Student: The target is a deuterostome EF-hand calcium-binding domain-containing protein 11-like, possibly just one domain of it: MSSKMATQDKDEEIRQVFLAFDTHCRGFLTLDDLLRAGSLVAPHIPRHRMEAAFREVDSDGDSRVSYRDFEYMMKYSLDDRM

The starting design is a 74-residue minibinder: SEEVEEIEREFRDLFRRMRRRGFPRLARFARRLFRAAKRRSGSPRRLIFRYIAAQARFHRELRRRAARRRRRSQ

Predicted complex (target, then binder):
């Protein structure tokens, strides 16, 4: 019961972050989505660093970061052995 | 390294701005993302992705707040 509430809060926050990339409800992020967000909110970060970051998260190498890949990347660090 | 230190500084500034603008729950979430990335050997690639993600969320919330205020003033 108690862990269910904490999980719902994390899930909602992760969903809102994913939606902030303006994916048009595609269910995945493209490199263009990341570059567009970066140019707005972190223009000092060079393109090649954003490209490397995208490739690290794109586990399938298909140029799309699915919501599952994104969720795993966000939760993995919060899901460490407690 | 220099890349990690720069992004760490930027994350701390982001927490402060989020709290100052009235988004303390978002600041706590962003801090969790920052701390988790550090535990995983401090990869600048994951730090960069998470930083842009937190910033994009903050920017969207600021835009939503501004839109609400405009409707109220009319």
């Amino acid at each position: 019961m108690s862990s269910k509430m904490a999980t719902q809060d994390k899930d909602e926050e992760i969903r809102q972050v994913f939606l902030a990339f303006d994916t048009h409800c595609r269910g995945f992020l493209t490199l263009d989505d990341l570059l567009r967000a970066g140019s707005l909110v972190a223009p000092h970060i060079p393109r090649h660093r954003m490209e490397a970051a995208f490739r690290e998260v794109d586990s399938d190498g298909d140029s799309r970061v699915s919501y599952r890949d994104f969720e795993y990347m966000m939760k993995y660090s919060l899901d460490d052995r407690m | 390294s220099e890349e990690v230190e720069e992004i760490e500084r930027e994350f701390r500034d982001l927490f402060r701005r989020m709290r100052r603008r009235g988004f303390p729950r978002l600041a706590r979430f962003a801090r969790r993302l920052f701390r988790a990335a550090k535990r995983r050997s401090g990869s600048p690639r994951r730090l960069i992705f998470r930083y842009i993600a937190a910033q994009a969320r903050f920017h969207r919330e600021l835009r939503r707040r501004a839109a609400r205020r405009r409707r109220r003033s009319q």

Where do they meet?

Tutor: The binder's third helix lays Phe49 and Ile52 into a hydrophobic surface that includes target Phe21, Leu34, Met50, Val57 and Phe70. Its second helix meets target Glu13, Met74 and Tyr76, and its first reaches target His44 and Arg49. All structures and changes in binding here are computed predictions, not measurements.

Student: Each step substitutes binder residues in the incumbent, the best design so far. What do F29W and R46E do?

Tutor: They are predicted to be damaging. Binder Phe29 rests against target Glu13, Ile14 and Val17, whereas the bulkier tryptophan keeps only Val17. R46E turns a salt bridge with target Glu56 into a close approach of negative charges. Poorer fit or repulsion could be responsible, and the starting design stays.

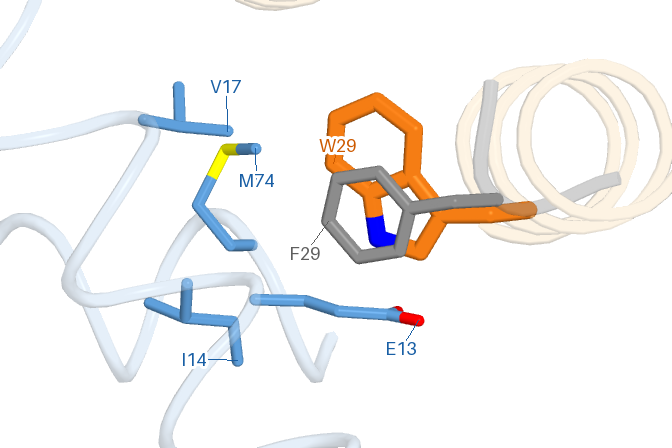
F29W beside target Glu13, Ile14, Val17 and Met74, with the old side chain gray, the new one orange and target residues blue. These views use one predicted model apiece and draw its polar contacts as dashes; the description keeps to bonds found in a majority of the models.

Student: What about F49W with Y51R?

Tutor: That pair is predicted to be severely damaging. Binder Phe49 nestles among target Leu34, Val57, Phe70 and their neighbours, while binder Tyr51 covers target Ala42 and Ile45. The variant cannot be placed reliably, so its contacts are unknown. Extra bulk and charge may suit these nonpolar surfaces poorly.

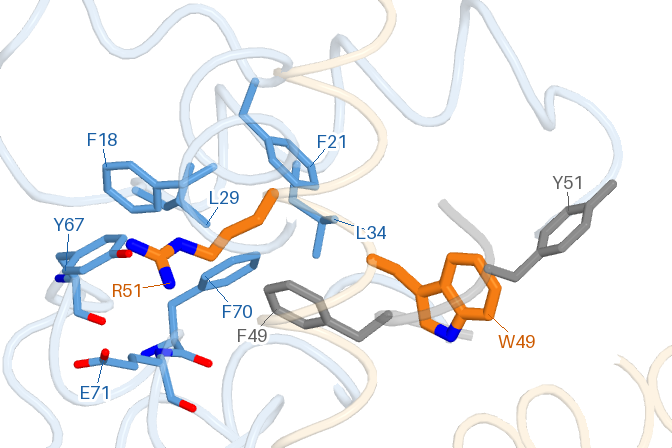
F49W and Y51R laid onto the earlier pose, with target Phe21, Leu29, Leu34 and Phe70.

Student: And E10D with R50L?

Tutor: This step is predicted to be advantageous, and both substitutions carry forward. Binder Asp10 preserves the hydrogen bond to target His44. R50L gives up a hydrogen bond to the backbone of target Met73 and only grazes Met73 and Met74. Binder Leu33 gains target Leu78, while binder Arg46 loses its salt bridge. Leucine may suit the methionines better, but the contacts do not clearly explain the gain.

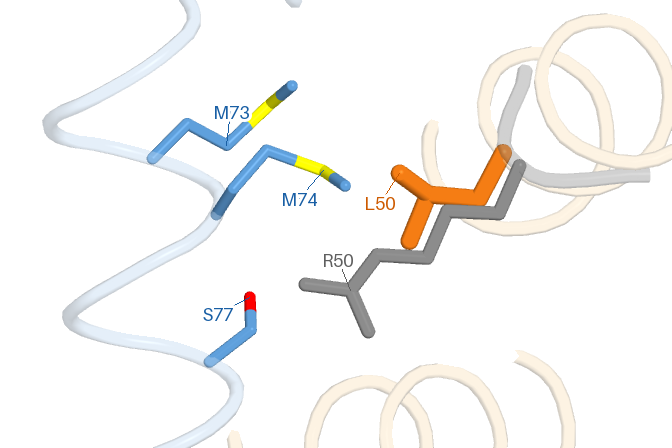
R50L with target Met73, Met74 and Ser77.

Student: How do F29Y and R60Y fare?

Tutor: They are predicted to be very damaging. In the incumbent, binder Phe29 contacts target Glu13, Met74 and Leu78; tyrosine retains only Glu13, perhaps because its hydroxyl fits poorly near nonpolar residues. Binder Arg60 hydrogen-bonds to target Gln16 and lies against Leu19 and Ala20, whereas tyrosine merely brushes Gln16 and Ala20.

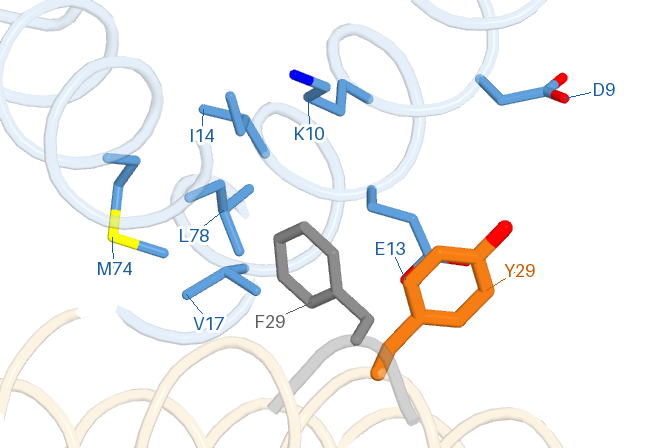
F29Y with target Glu13, Met74 and Leu78.

Student: What happens with I52V and R60K?

Tutor: Together they are predicted to be tolerated, with essentially no change, so the incumbent stands. The smaller valine loses target Gly38 but keeps Phe21, Leu34, Ala37 and Met50. Lysine keeps target Ala20, though not Gln16 or Leu19. Preserving each side chain's character seems sufficient here.

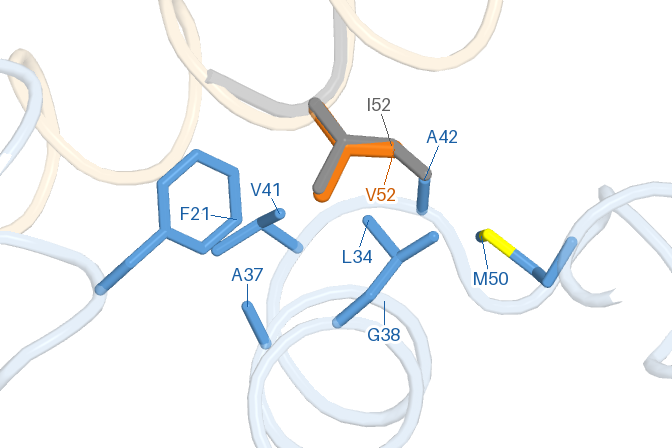
I52V among target Phe21, Leu34, Ala37, Gly38 and Met50.

Student: And A36K with R57Y?

Tutor: The prediction is a tolerated, roughly neutral step, and neither substitution is kept. A36K maintains contact with target Ser77 and adds a salt bridge to Asp80. R57Y loses a salt bridge to target Glu13 but still lies along Gln16 and Val17. Gain and loss may cancel, or both may matter little.

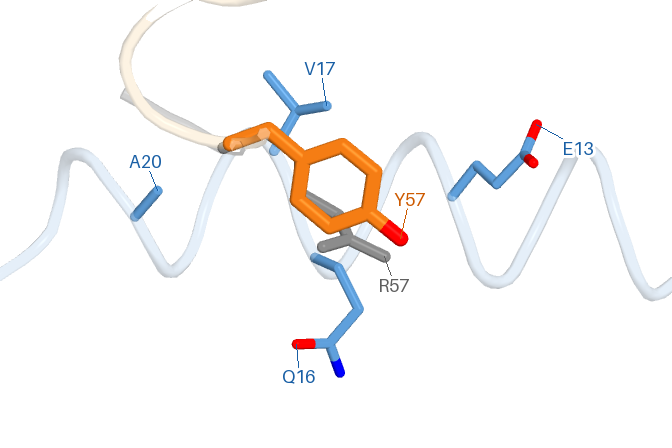
R57Y with target Glu13, Gln16, Val17 and Ala20.

Student: What comes of Q55E and E61L?

Tutor: They are predicted to be advantageous, giving a new incumbent. Binder Glu55 stays against target Val41 but lacks glutamine's hydrogen bond to its backbone. Binder position 61 has no lasting target contact before or after. Elsewhere, binder Ile52 gains target Ile45, binder His59 gains target Leu40, and the hydrogen bond to target Gln16 passes from binder Arg60 to Arg57. The helix may settle better, though neither substitution can be credited alone.

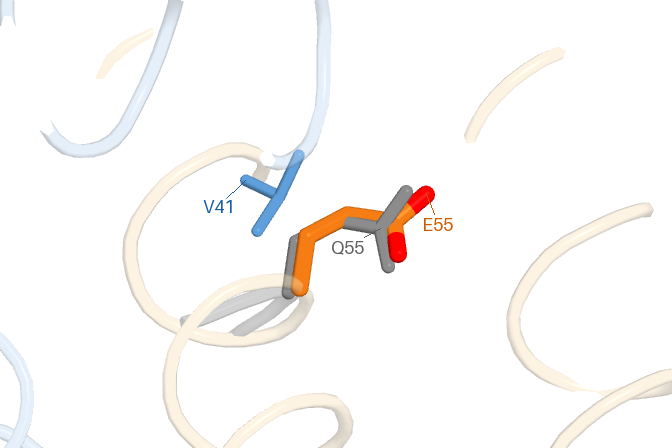
Q55E beside target Val41.

Student: How about I7V and A36S?

Tutor: This pair is predicted to be advantageous and joins the incumbent. Binder position 7 makes no steady target contact with either side chain. Binder Ser36 sits against target Ser77 as alanine does, and adds a hydrogen bond to its backbone. A small hydroxyl suits an exposed backbone, so that is a plausible reason, although I7V may contribute indirectly.

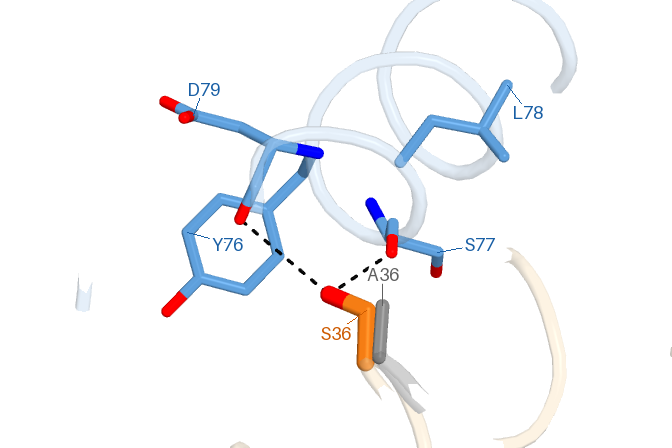
A36S with target Tyr76, Ser77, Leu78 and Asp79.

Student: What do F29N and S36Y do?

Tutor: They are predicted to be strongly damaging. The small, polar asparagine loses target Met74 and Leu78 and scarcely reaches Glu13. Tyrosine forfeits serine's hydrogen bond and only skims target Lys75, Tyr76 and Ser77. Binder Arg40 also loses its hydrogen bonds to the backbone of target Tyr76 and Asp79, suggesting a loosened second helix.

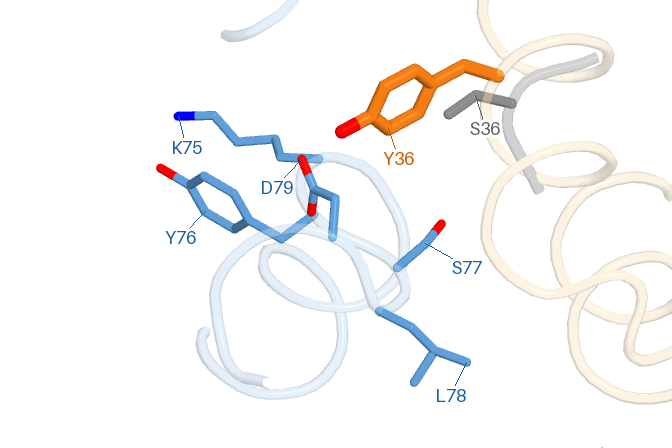
S36Y alongside target Lys75 through Asp79.

Student: And R45F with R60V?

Tutor: A damaging effect is predicted. Phenylalanine lies against target Ala52, Ala53 and Glu56, but cannot form the salt bridge that binder Arg45 makes with that glutamate. Valine reaches only target Ala20, losing arginine's packing and backbone hydrogen bond with Leu19. Nonpolar contact apparently does not repay these losses.

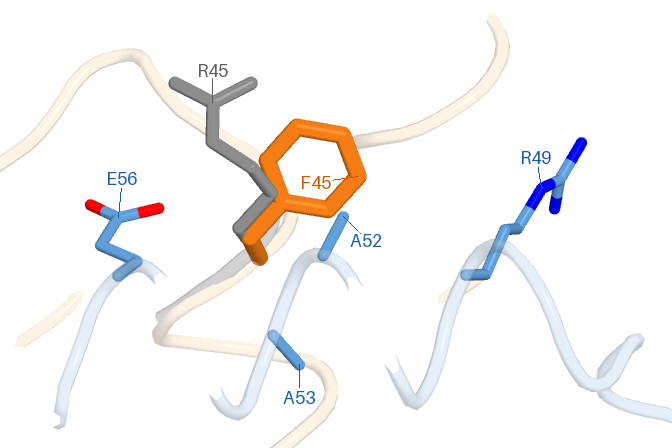
R45F with target Arg49, Ala52, Ala53 and Glu56.

Student: What about R57K and H59M?

Tutor: That step is predicted to be highly damaging. Lysine keeps target Val17 but loses arginine's salt bridge to Glu13 and all contact with Gln16. Methionine covers target Leu40 and Val41 as histidine does. Since the tolerated R57Y also lacks the salt bridge, the loss of target Gln16 may matter more, along with shifts such as binder Phe29 leaving target Met74.

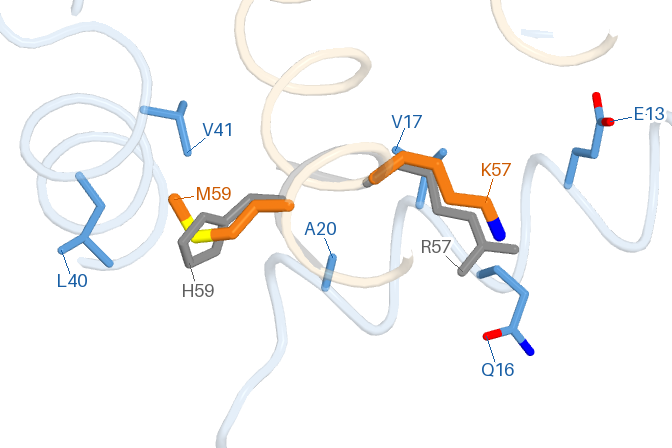
R57K and H59M with target Glu13, Gln16, Val17, Leu40 and Val41.

Student: How do S36A and R46G turn out?

Tutor: They are predicted to be severely damaging. Alanine touches target Ser77 and Leu78 but loses serine's hydrogen bond. Binder position 46 hardly meets the target either way, yet its neighbour Arg45 loses the salt bridge to target Glu56. Glycine's flexibility may unsettle the start of the third helix.

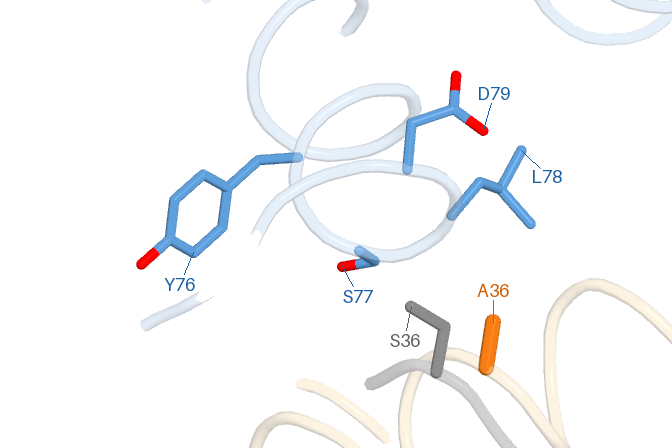
S36A with target Tyr76, Ser77, Leu78 and Asp79.

Student: And R40F with F49H?

Tutor: The combination is predicted to be very damaging. No trustworthy placement emerges, so only the old contacts are known. Phenylalanine cannot reproduce binder Arg40's hydrogen bonds to the backbone of target Tyr76 and Asp79. Histidine brings polarity where binder Phe49 meets target Leu34, Val57, Phe70 and Met73. Either could undermine the interface.

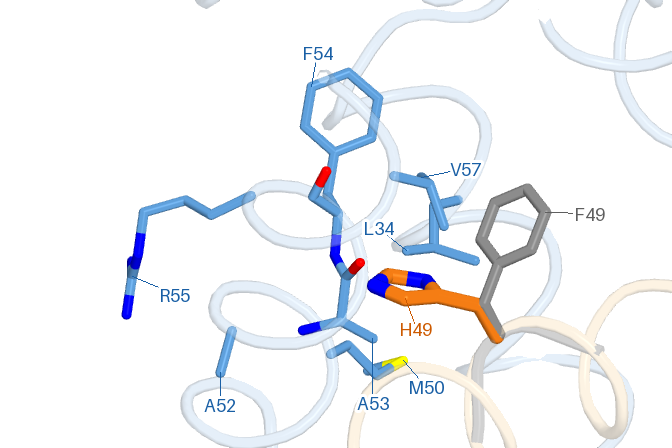
F49H laid onto the earlier pose, with target Leu34, Ala53, Phe54 and Val57.

Student: What happens with D10E and S36A?

Tutor: These reversions are predicted to be damaging. Glutamate retains the hydrogen bond to target His44, while alanine loses the one to target Ser77. Binder Arg40 also releases target Asp79, and binder Tyr51 leaves target His44. This fits a useful role for binder Ser36 without isolating it.

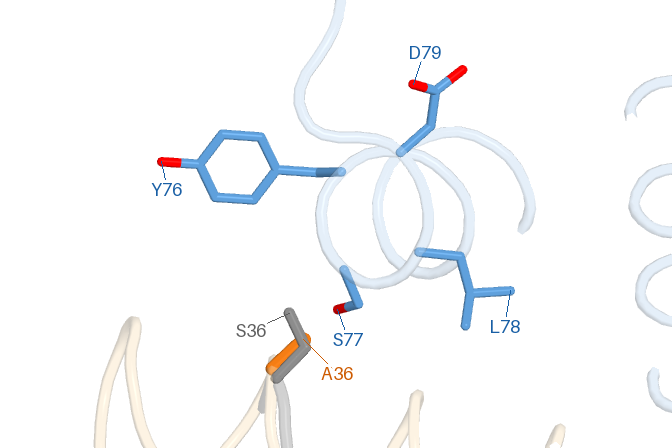
S36A beside target Tyr76 through Asp79.

Student: What about R45Q with R46A?

Tutor: The prediction is strongly damaging. Glutamine lies against target Ala52, Ala53 and Glu56 without arginine's salt bridge, while binder position 46 remains at the fringe. Removing both positive charges near target Glu56 plausibly weakens the modelled attraction.

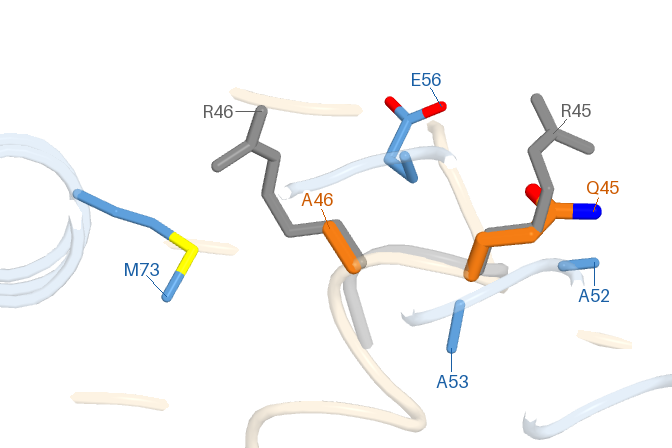
R45Q and R46A with target Ala52, Ala53, Glu56 and Met73.

Student: And E3Q with F29Y?

Tutor: They are predicted to be damaging. Binder Glu3 forms a salt bridge with target Arg49, which neutral glutamine only brushes. Tyrosine keeps target Glu13 and Leu78 but again loses Met74. Charge pairing and nonpolar fit may both suffer.

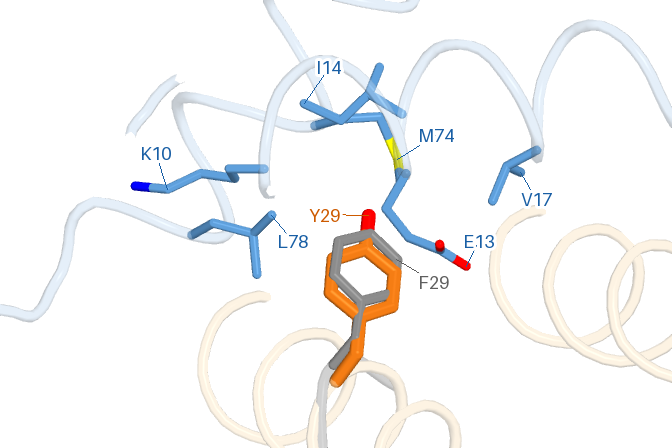
F29Y near target Glu13, Val17, Met74 and Leu78.

Student: How do S43R and I48A fare?

Tutor: This step is predicted to be damaging. In the binder's loop, S43R trades a hydrogen bond with target Glu56 for a salt bridge, but binder Arg45 loses its own. Binder Ile48 spans target Ile45, Arg49 and Ala53, while alanine scarcely reaches Ala53. Relocating a salt bridge probably cannot offset the lost packing.

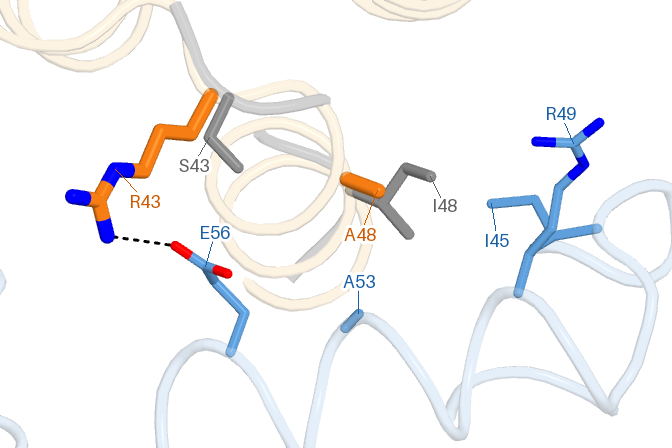
I48A and S43R with target Ile45, Arg49, Ala53 and Glu56.

Student: What do F29L and R64E do?

Tutor: They are predicted to be highly damaging. Leucine keeps target Glu13 but loses Met74 and Leu78, suggesting that shape matters beyond hydrophobicity. R64E removes only a glancing contact with target Gln16, though it also reverses a charge. Binder Arg40 loses its hydrogen bonds to the target backbone, and new packing elsewhere apparently fails to compensate.

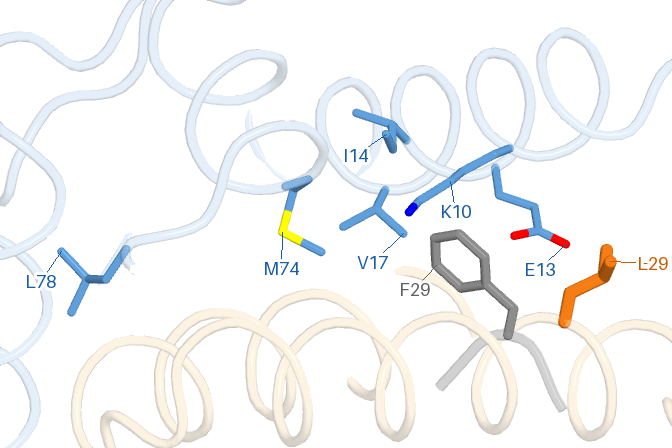
F29L with target Glu13, Ile14, Met74 and Leu78.

Student: And F49I with L50S?

Tutor: That pair is predicted to be severely damaging. Isoleucine touches target Ala53 and Val57 but loses the ring's contacts with Leu34, Phe70 and Met73, probably leaving the pocket underfilled. Serine gives up leucine's light contacts with target Met73, Met74 and Ser77.

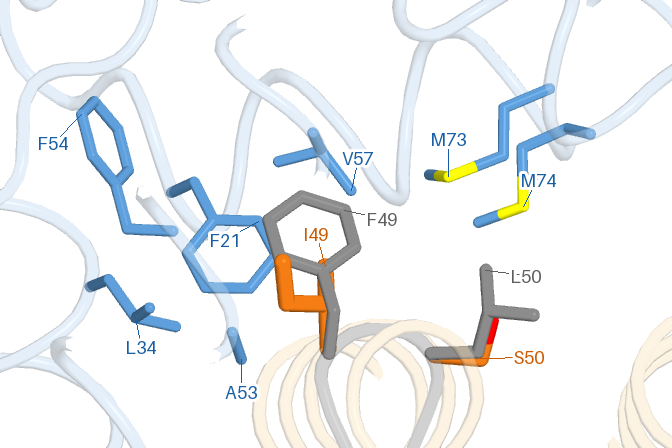
F49I and L50S with target Leu34, Ala53, Val57, Met73 and Met74.

Student: Which design is best overall?

Tutor: The incumbent carrying I7V, E10D, A36S, R50L, Q55E and E61L, which is predicted to bind far better than the start, with a confidently modelled interface: SEEVEEVERDFRDLFRRMRRRGFPRLARFARRLFRSAKRRSGSPRRLIFLYIAAEARFHRLLRRRAARRRRRSQ

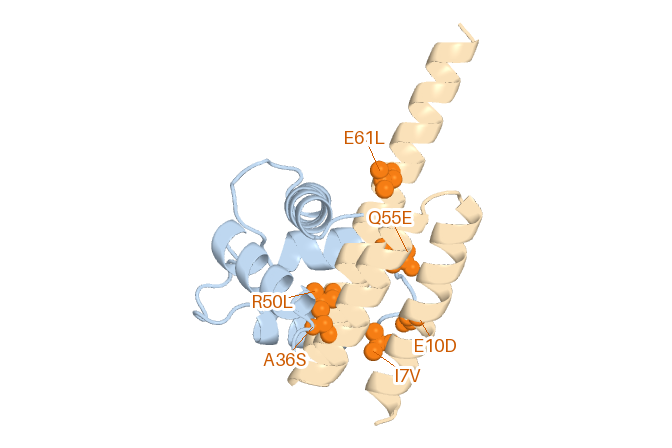
The final complex, with the target pale blue, the binder pale orange and side chains that differ from the start as orange spheres.

Student: So what does this target want from a binder?

Tutor: Because substitutions come in pairs, individual preferences are inferences. The predictions favor a closely fitted hydrophobic centre: phenylalanine at binder position 49 for the pocket around target Leu34 and Phe70, another at binder position 29 against target Met74 and Leu78, and branched nonpolar residues at binder positions 48 and 52, with valine tolerated at the latter.

Around that centre, they favor complementary polar groups. Binder Glu3 pairs with target Arg49, binder Asp10 with target His44, and binder Arg45 with target Glu56. Binder Ser36 and Arg40 hydrogen-bond to the target backbone around Ser77. Long side chains at binder positions 57 and 60 cover target Gln16 through Ala20; arginine serves at both, with tyrosine tolerated at 57 and lysine at 60.

The predictions disfavor resizing or adding polarity to either phenylalanine, trimming binder Ile48, and removing the binder's positive charges near target Glu56.